# Side-chain swaps in a minibinder for a FAS1 domain-containing protein

The target was the FAS1 domain-containing protein of Flavihumibacter petaseus.

Target sequence: MLGAGSSLLTSLASNPNLSSFASLLQTPGLDKALGSALKGDFTMLAPTNSALSGLGQDALTNLTKSENIDQLAGMLKNQIVPGKLDASQLAAGGVKTAGGNNLNLGTAQLGEMIKGKNFNIIPVDQLLK

Starting binder sequence: SREEELERELRKLKKEYSFQEFMHPNLQRNIARLFKELKKNPDGDDAEEIEKLYRLFLRNYRFMEKQLRRLKRKIRRLERRIRRLR

The predicted pose of the binder on its target:
Amino acid sequence: MLGAGSSLLTSLASNPNLSSFASLLQTPGLDKALGSALKGDFTMLAPTNSALSGLGQDALTNLTKSENIDQLAGMLKNQIVPGKLDASQLAAGGVKTAGGNNLNLGTAQLGEMIKGKNFNIIPVDQLLK
Amino acid sequence: SREEELERELRKLKKEYSFQEFMHPNLQRNIARLFKELKKNPDGDDAEEIEKLYRLFLRNYRFMEKQLRRLKRKIRRLERRIRRLR
């Protein structure tokens, strides 16, 4: 379970529209599967409840199974960027996710940033690929 | 057409309702885990932050209950509007 005392989880949960994503991050085994993705400074592109609803119930059911923890971690690594970046820096391009892919915002709309000590959270209205 | 637009809106509302209905018990399970952790380690180094998360998840759980009721009312109204067009 991602550290329940982490300020990341409380920051995410403070926005009710990010509550489902915050709940997914509490999945047991996820902290190990994410490895170093949340170490140091990072920016989390957190999908809203509406963005997550686009996955469909079958995909969500599968992603939350313990045998699929690496699949869930892979999806989450595409939502994480090393360093504390803001929306303009992300839009400028040339950014790689913790999963090793080039960040592609596509048509996603970015919400109001939530700042933490070693992180920024930027809500997004779509899951990123 | 007007009917096709309303049906598209109805499908979107039903999809959101189904998602929140799925996530509501997931949130409940996380709340239960947090409560259990607080009972086991009340003086732990991160107990204050865990309690804060517990209260936030509980608030979000109740907020989601209200959203489910709101969505259900919207769905019912829209279904009636579509029936009147047919």

All structures and binding outcomes described here were predicted by computation, and none was measured in an assay.

## The binding faces of the two helices

In step 1, predicted binding deteriorated sharply after M23F, and the starting design remained the current lead. On binder helix 1, M23 had rested against target S20. The phenylalanine kept that contact and reached target L60, while binder K15 lost target G54. These contacts do not explain so large a drop, although a rigid ring may fit here less easily than flexible methionine.

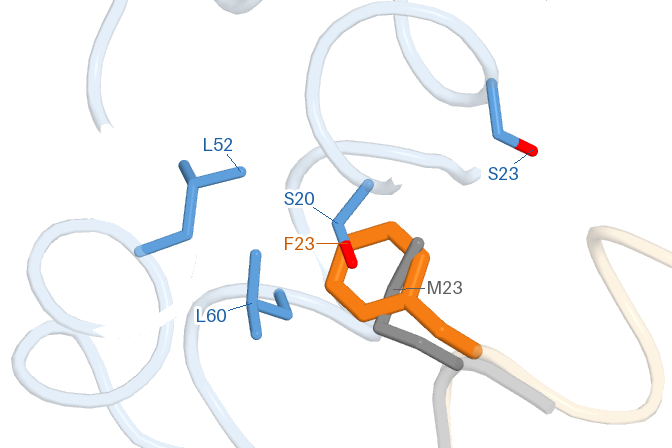
M23F near target S20, S23, L52 and L60, with the old side chain in gray, the new one in orange and target residues in blue. Dashes in these pictures mark polar contacts in a single prediction; a bond that most other predictions lack is treated as absent in the text.

Step 2 built the L56Y variant from the current lead. It was predicted to bind neither more nor less strongly and was set aside. Both side chains lay on target T10, A13 and S14, so the larger ring found no new partner for this helix 2 position. Binder R33 and L34 lost their contacts with target P28 and Q26, respectively.

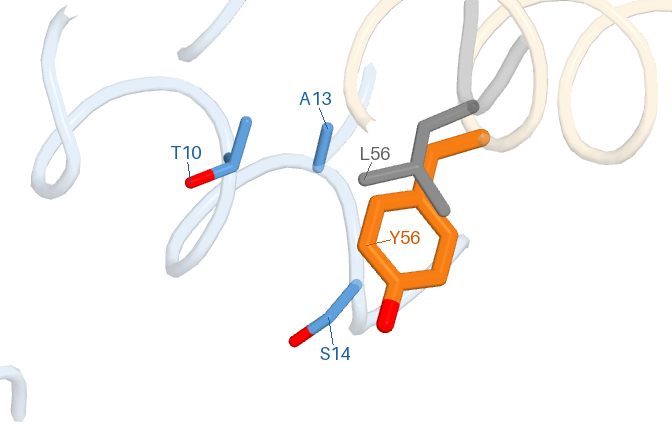
L56Y beside target T10, A13 and S14.

For N26R in step 3, the binding outlook was likely positive, and this variant became the current lead. On helix 1, N26 had hydrogen-bonded to target S23. Arginine instead bonded to target T27 and lay against T64, suggesting that a long side chain with a donor at its tip reaches surface that asparagine cannot. Nearby, binder N30 traded its bond to the target S23 backbone for packing against that residue.

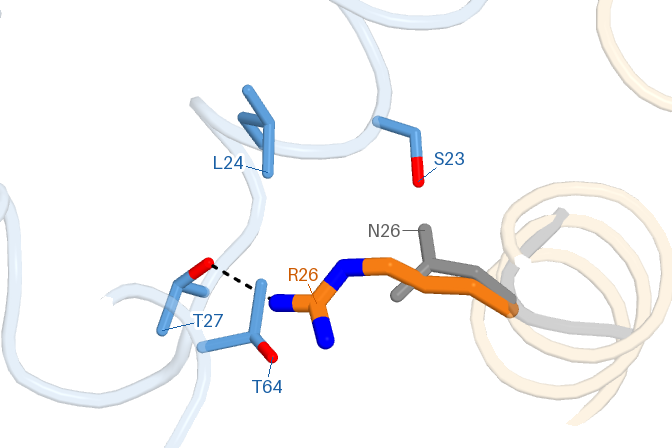
N26R among target S23, L24, T27 and T64.

## Around the target's N-terminal segment

Relative to the current lead, E37D in step 4 did not alter the predicted association and was not kept. Either acid at this helix 1 position only grazed target A4, so shortening the side chain probably had little to disturb.

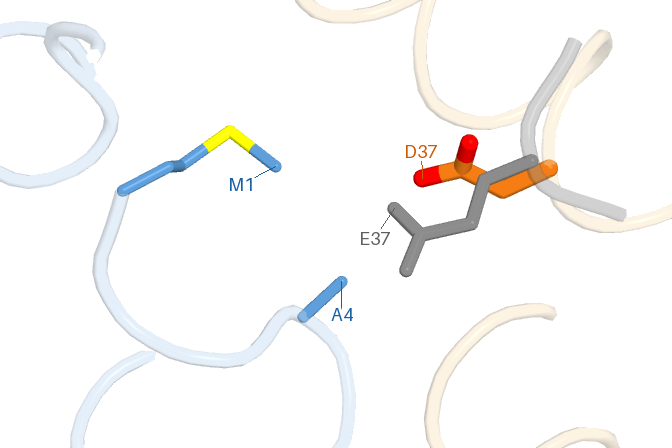
E37D near target M1 and A4.

The model suggested that K52Y, in step 5, left affinity about where it was, and lysine stayed. From helix 2, the aromatic ring leaned on target T10 just as the lysine had. Neither the positive charge nor the ring seemed to offer a particular advantage there.

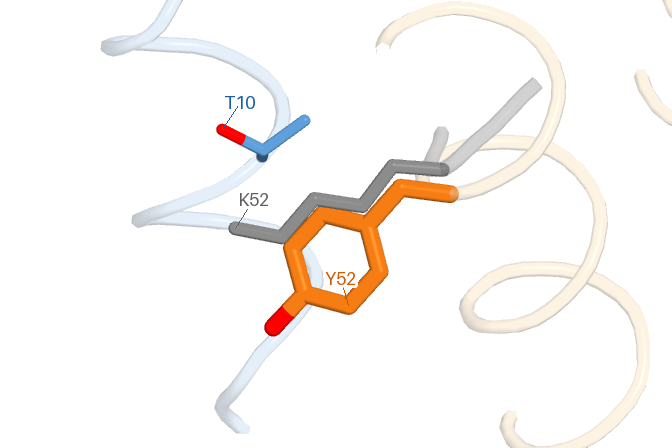
K52Y beside target T10.

Predicted binding remained comparable after L53M in step 6, and the current lead was unchanged. Binder L53, on helix 2, sat against target A4, L9 and T10. Methionine preserved those contacts and added G5, which binder D46 lost. This partly nonpolar patch appeared to accept either aliphatic side chain.

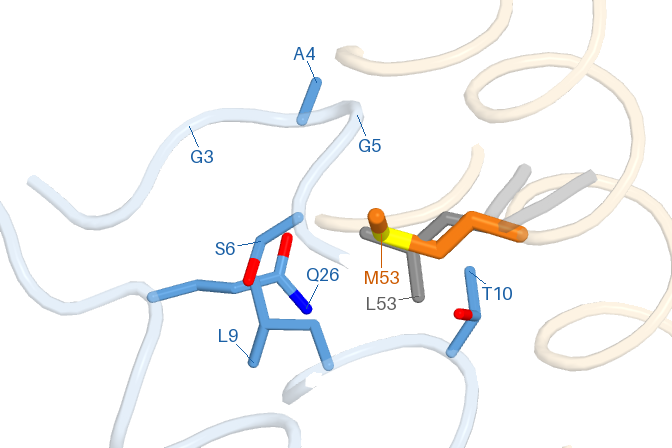
L53M with target G3, A4, G5, S6, L9, T10 and Q26.

The R33S variant of step 7 was modelled as neither a stronger nor a weaker binder and was not retained. In the current lead, this helix 1 arginine only brushed target M1 and Q26. Serine made no lasting contact, implying that the long, charged side chain had contributed little.

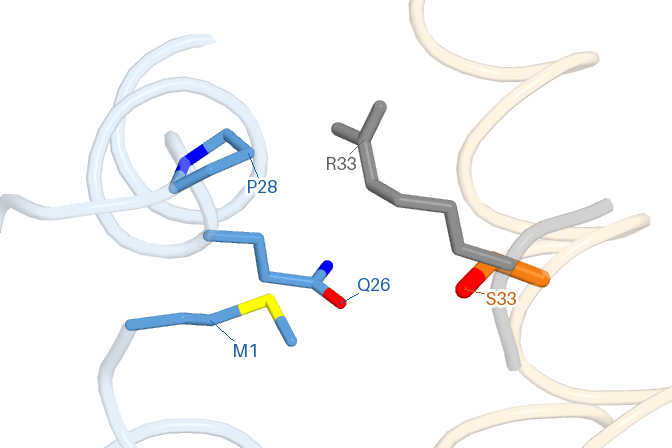
R33S near target M1, Q26 and P28.

Step 8 tried R33Y, whose binding outlook was likely neutral, so arginine again stayed. The ring settled against target L2, but binder D46 and E49 lost target G5, and binder K15 lost target G54. With serine and tyrosine both tolerated, position 33 appeared permissive.

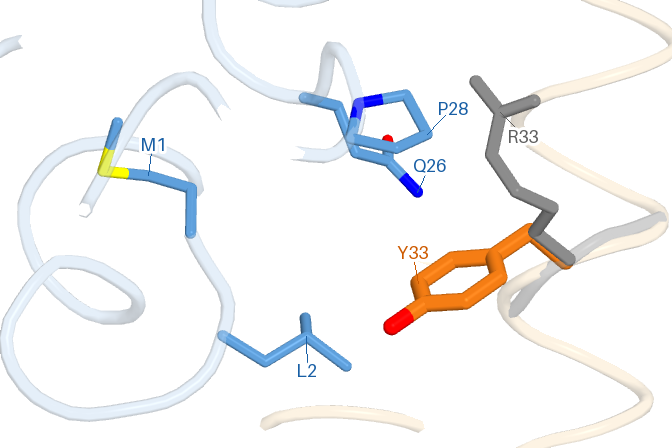
R33Y with target M1, L2, Q26 and P28.

In step 9, E37W left the computed association essentially unaltered and was not adopted. Where glutamate had skimmed target A4, tryptophan found no stable partner despite its size. Contacts shifted elsewhere, with binder I50 gaining target L2 and binder E49 losing its packing on target G5 and T10. Position 37 probably lay too far toward the rim to matter.

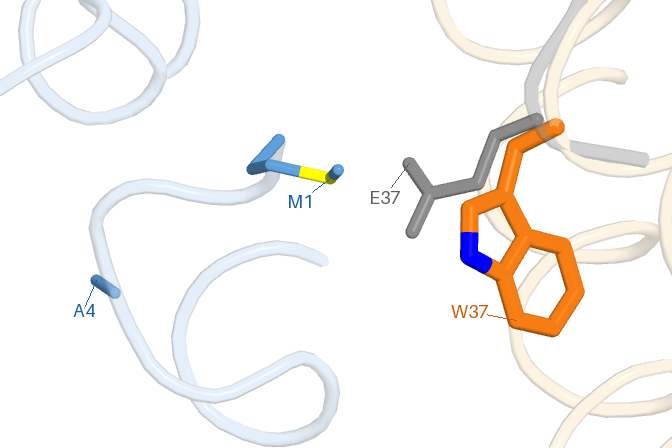
E37W near target M1 and A4.

## The surface around target L60, S20 and S23

For F22I in step 10, the model placed affinity about where it had been, and phenylalanine was retained. On helix 1, F22 covered target L60, T61 and T64, whereas isoleucine touched Q57 and L60. Binder M23 gained target L60, and binder R26 gained target L24 and a bond to the T64 backbone. These neighbours may have compensated for the smaller hydrophobic side chain.

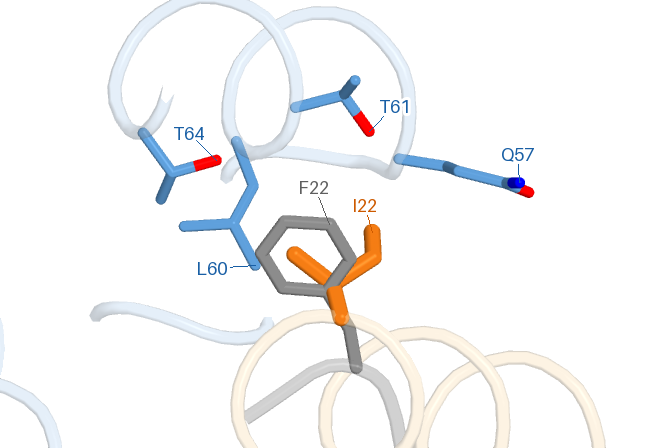
F22I against target Q57, L60, T61 and T64.

After M64H in step 11, predicted binding stayed comparable, and the swap was dropped. Methionine on helix 2 had only fleeting contact with target S19 and S20, and histidine added an equally faint approach to N49. Binder E16 engaged target S50 and S53 while binder F19 lost target S20 and N49, changes that may have offset each other.

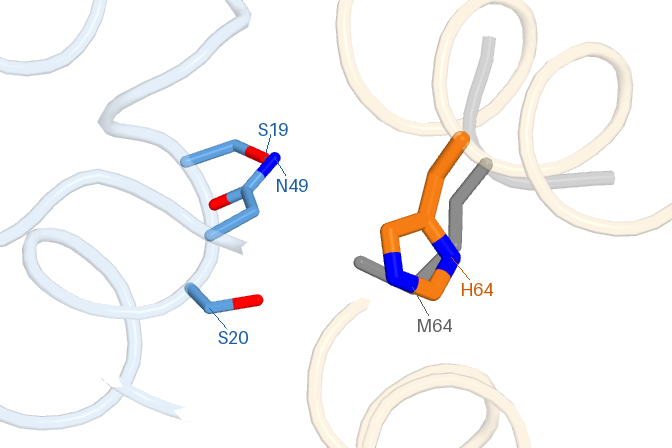
M64H near target S19, S20 and N49.

Step 12 made the N30T variant, which was predicted to be the weaker binder and was discarded. From helix 1, N30 hydrogen-bonded to target S23 and fitted against S23 and Q26. Threonine scarcely reached either. Although polar, its short, branched side chain probably could not place a bonding group where the amide had been, and new contacts from binder E16 and M23 did not make up the loss.

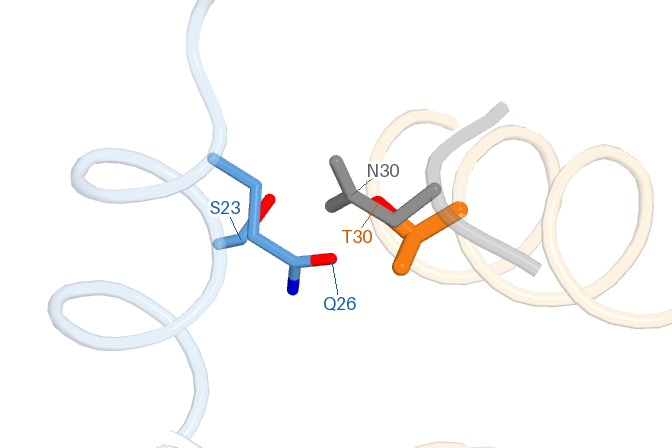
N30T beside target S23 and Q26.

The binding outlook for N30Q in step 13 was likely neutral, and asparagine stayed. Glutamine no longer packed against target Q26, but it bonded to both the side chain and the backbone of target S23. Together with the threonine result, this suggested that position 30 needed a polar group able to reach S23, which either amide could supply.

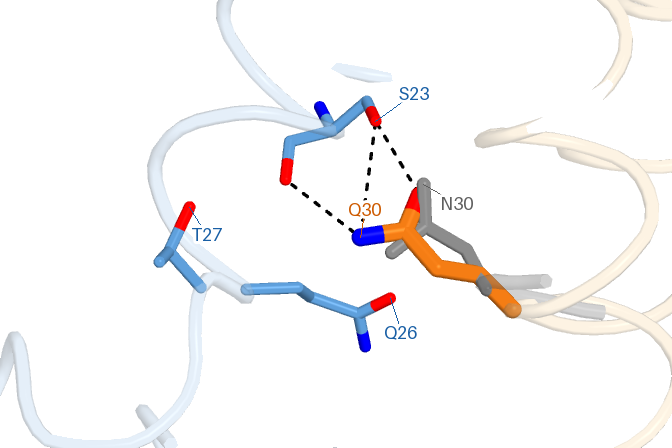
N30Q with target S23, Q26 and T27.

## The patches at target N49–G54 and A4

Relative to the current lead, E16M in step 14 strengthened the predicted association and was carried forward alongside N26R. Glutamate on helix 1 had made only glancing contact with target S50 and S53, whereas methionine packed against both, with no changes elsewhere. An uncharged, flexible chain can plausibly lie across small serines without the cost of stripping water from a carboxylate.

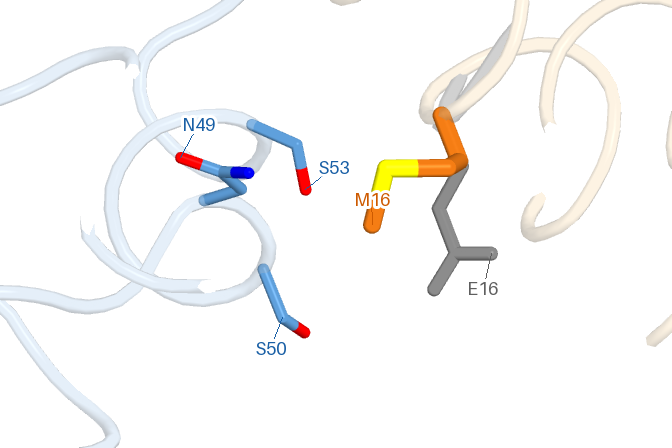
E16M beside target N49, S50 and S53.

According to the model, I50T in step 15 left affinity much as before, so isoleucine remained. Both β-branched side chains touched target A4 from helix 2. So small a contact apparently did not require the more hydrophobic residue.

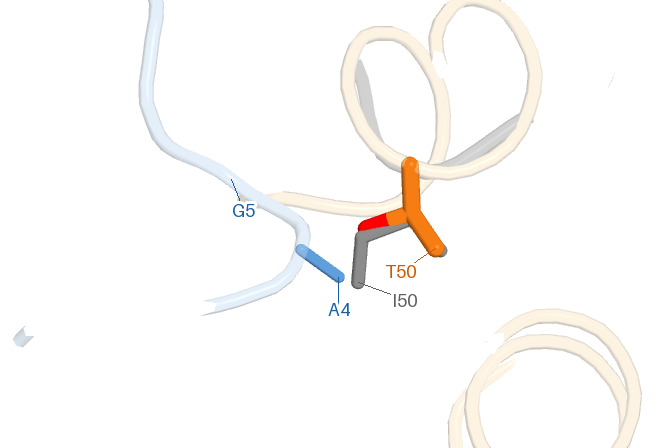
I50T near target A4 and G5.

In step 16, predicted binding improved after Q20Y, which joined N26R and E16M in the current lead. Glutamine at this helix 1 position had no persistent target contact. Tyrosine both packed against and hydrogen-bonded to target N49, as suits a flat ring bearing a hydroxyl beside an amide. Binder N30 also gained bonds to the backbone of target S23 and Q26, and binder R26 reached target L24, so part of the benefit may have been indirect.

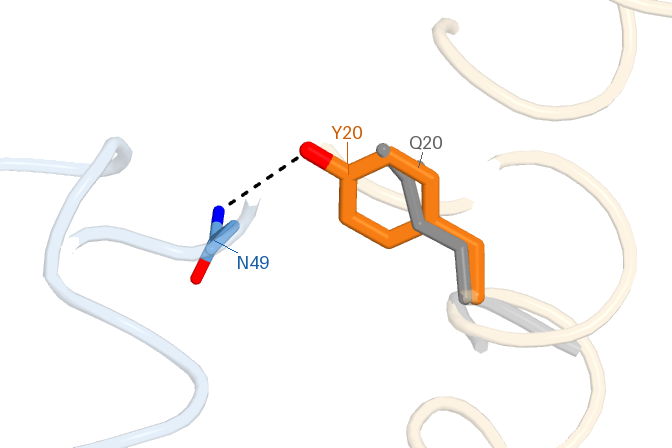
Q20Y beside target N49.

The K15D variant, built in step 17, was expected to bind about as well as the current lead and was not kept. Lysine on helix 1 had rested on target G54, and aspartate held no steady contact. That both the lost contact and the reversed charge were tolerated suggested a minor role for this position.

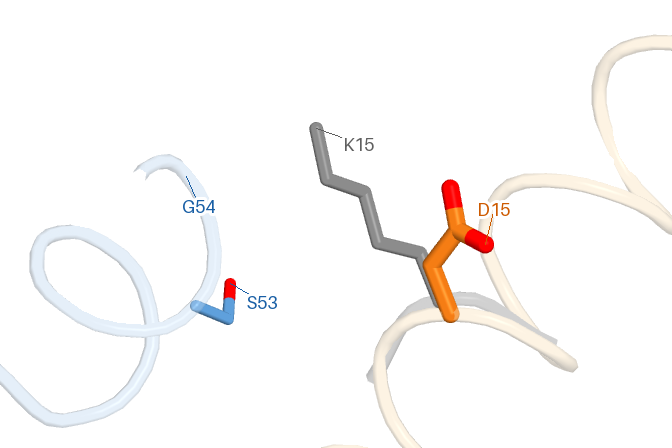
K15D near target S53 and G54.

For F19N in step 18, the binding outlook was likely negative, and phenylalanine was kept. From helix 1, F19 spanned target S20, N49, L52, S53 and L60. Asparagine formed a hydrogen bond to S20 but packed only against S53, and binder M16 also lost target N49. The new bond probably could not replace the ring's broad coverage, particularly of the leucines.

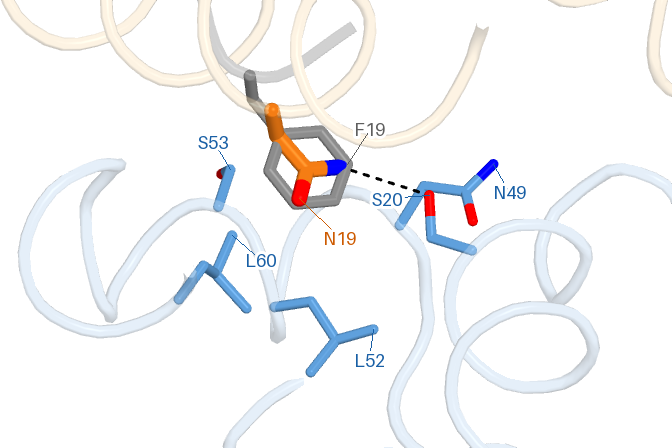
F19N among target S20, N49, L52, S53 and L60.

## The resulting interface

The best design combined E16M, Q20Y and N26R. It was predicted to bind far better than the starting design, with a confidently modelled interface.

Final binder sequence: SREEELERELRKLKKMYSFYEFMHPRLQRNIARLFKELKKNPDGDDAEEIEKLYRLFLRNYRFMEKQLRRLKRKIRRLERRIRRLR

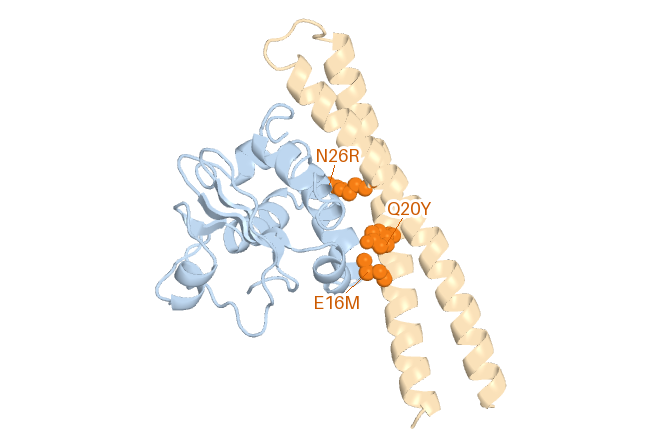
The whole final complex, with the target in pale blue, the binder in pale orange and side chains that differ from the start as orange spheres.

The predictions favored a binder anchored through helix 1. They supported a large hydrophobic ring at position 19 over target L52 and L60, methionine at 23 beside target S20, and an amide at 30 bonding to target S23. Around these, they favored an uncharged, flexible chain at 16 on target S50 and S53, tyrosine at 20 on target N49, and a long hydrogen-bond donor at 26 reaching target T27 and T64. Position 22 accepted either hydrophobic residue tested against target L60.

On helix 2, binder L53 and L56 covered the region around target T10 and tolerated other hydrophobic or aromatic residues. Binder F57, R59, N60 and F63 also contacted the target but were never varied. Swaps at binder positions 15, 33, 37, 50, 52 and 64 made little predicted difference. The changes to avoid, by these calculations, were a small polar residue at 19, a short branched one at 30 and, above all, phenylalanine at 23.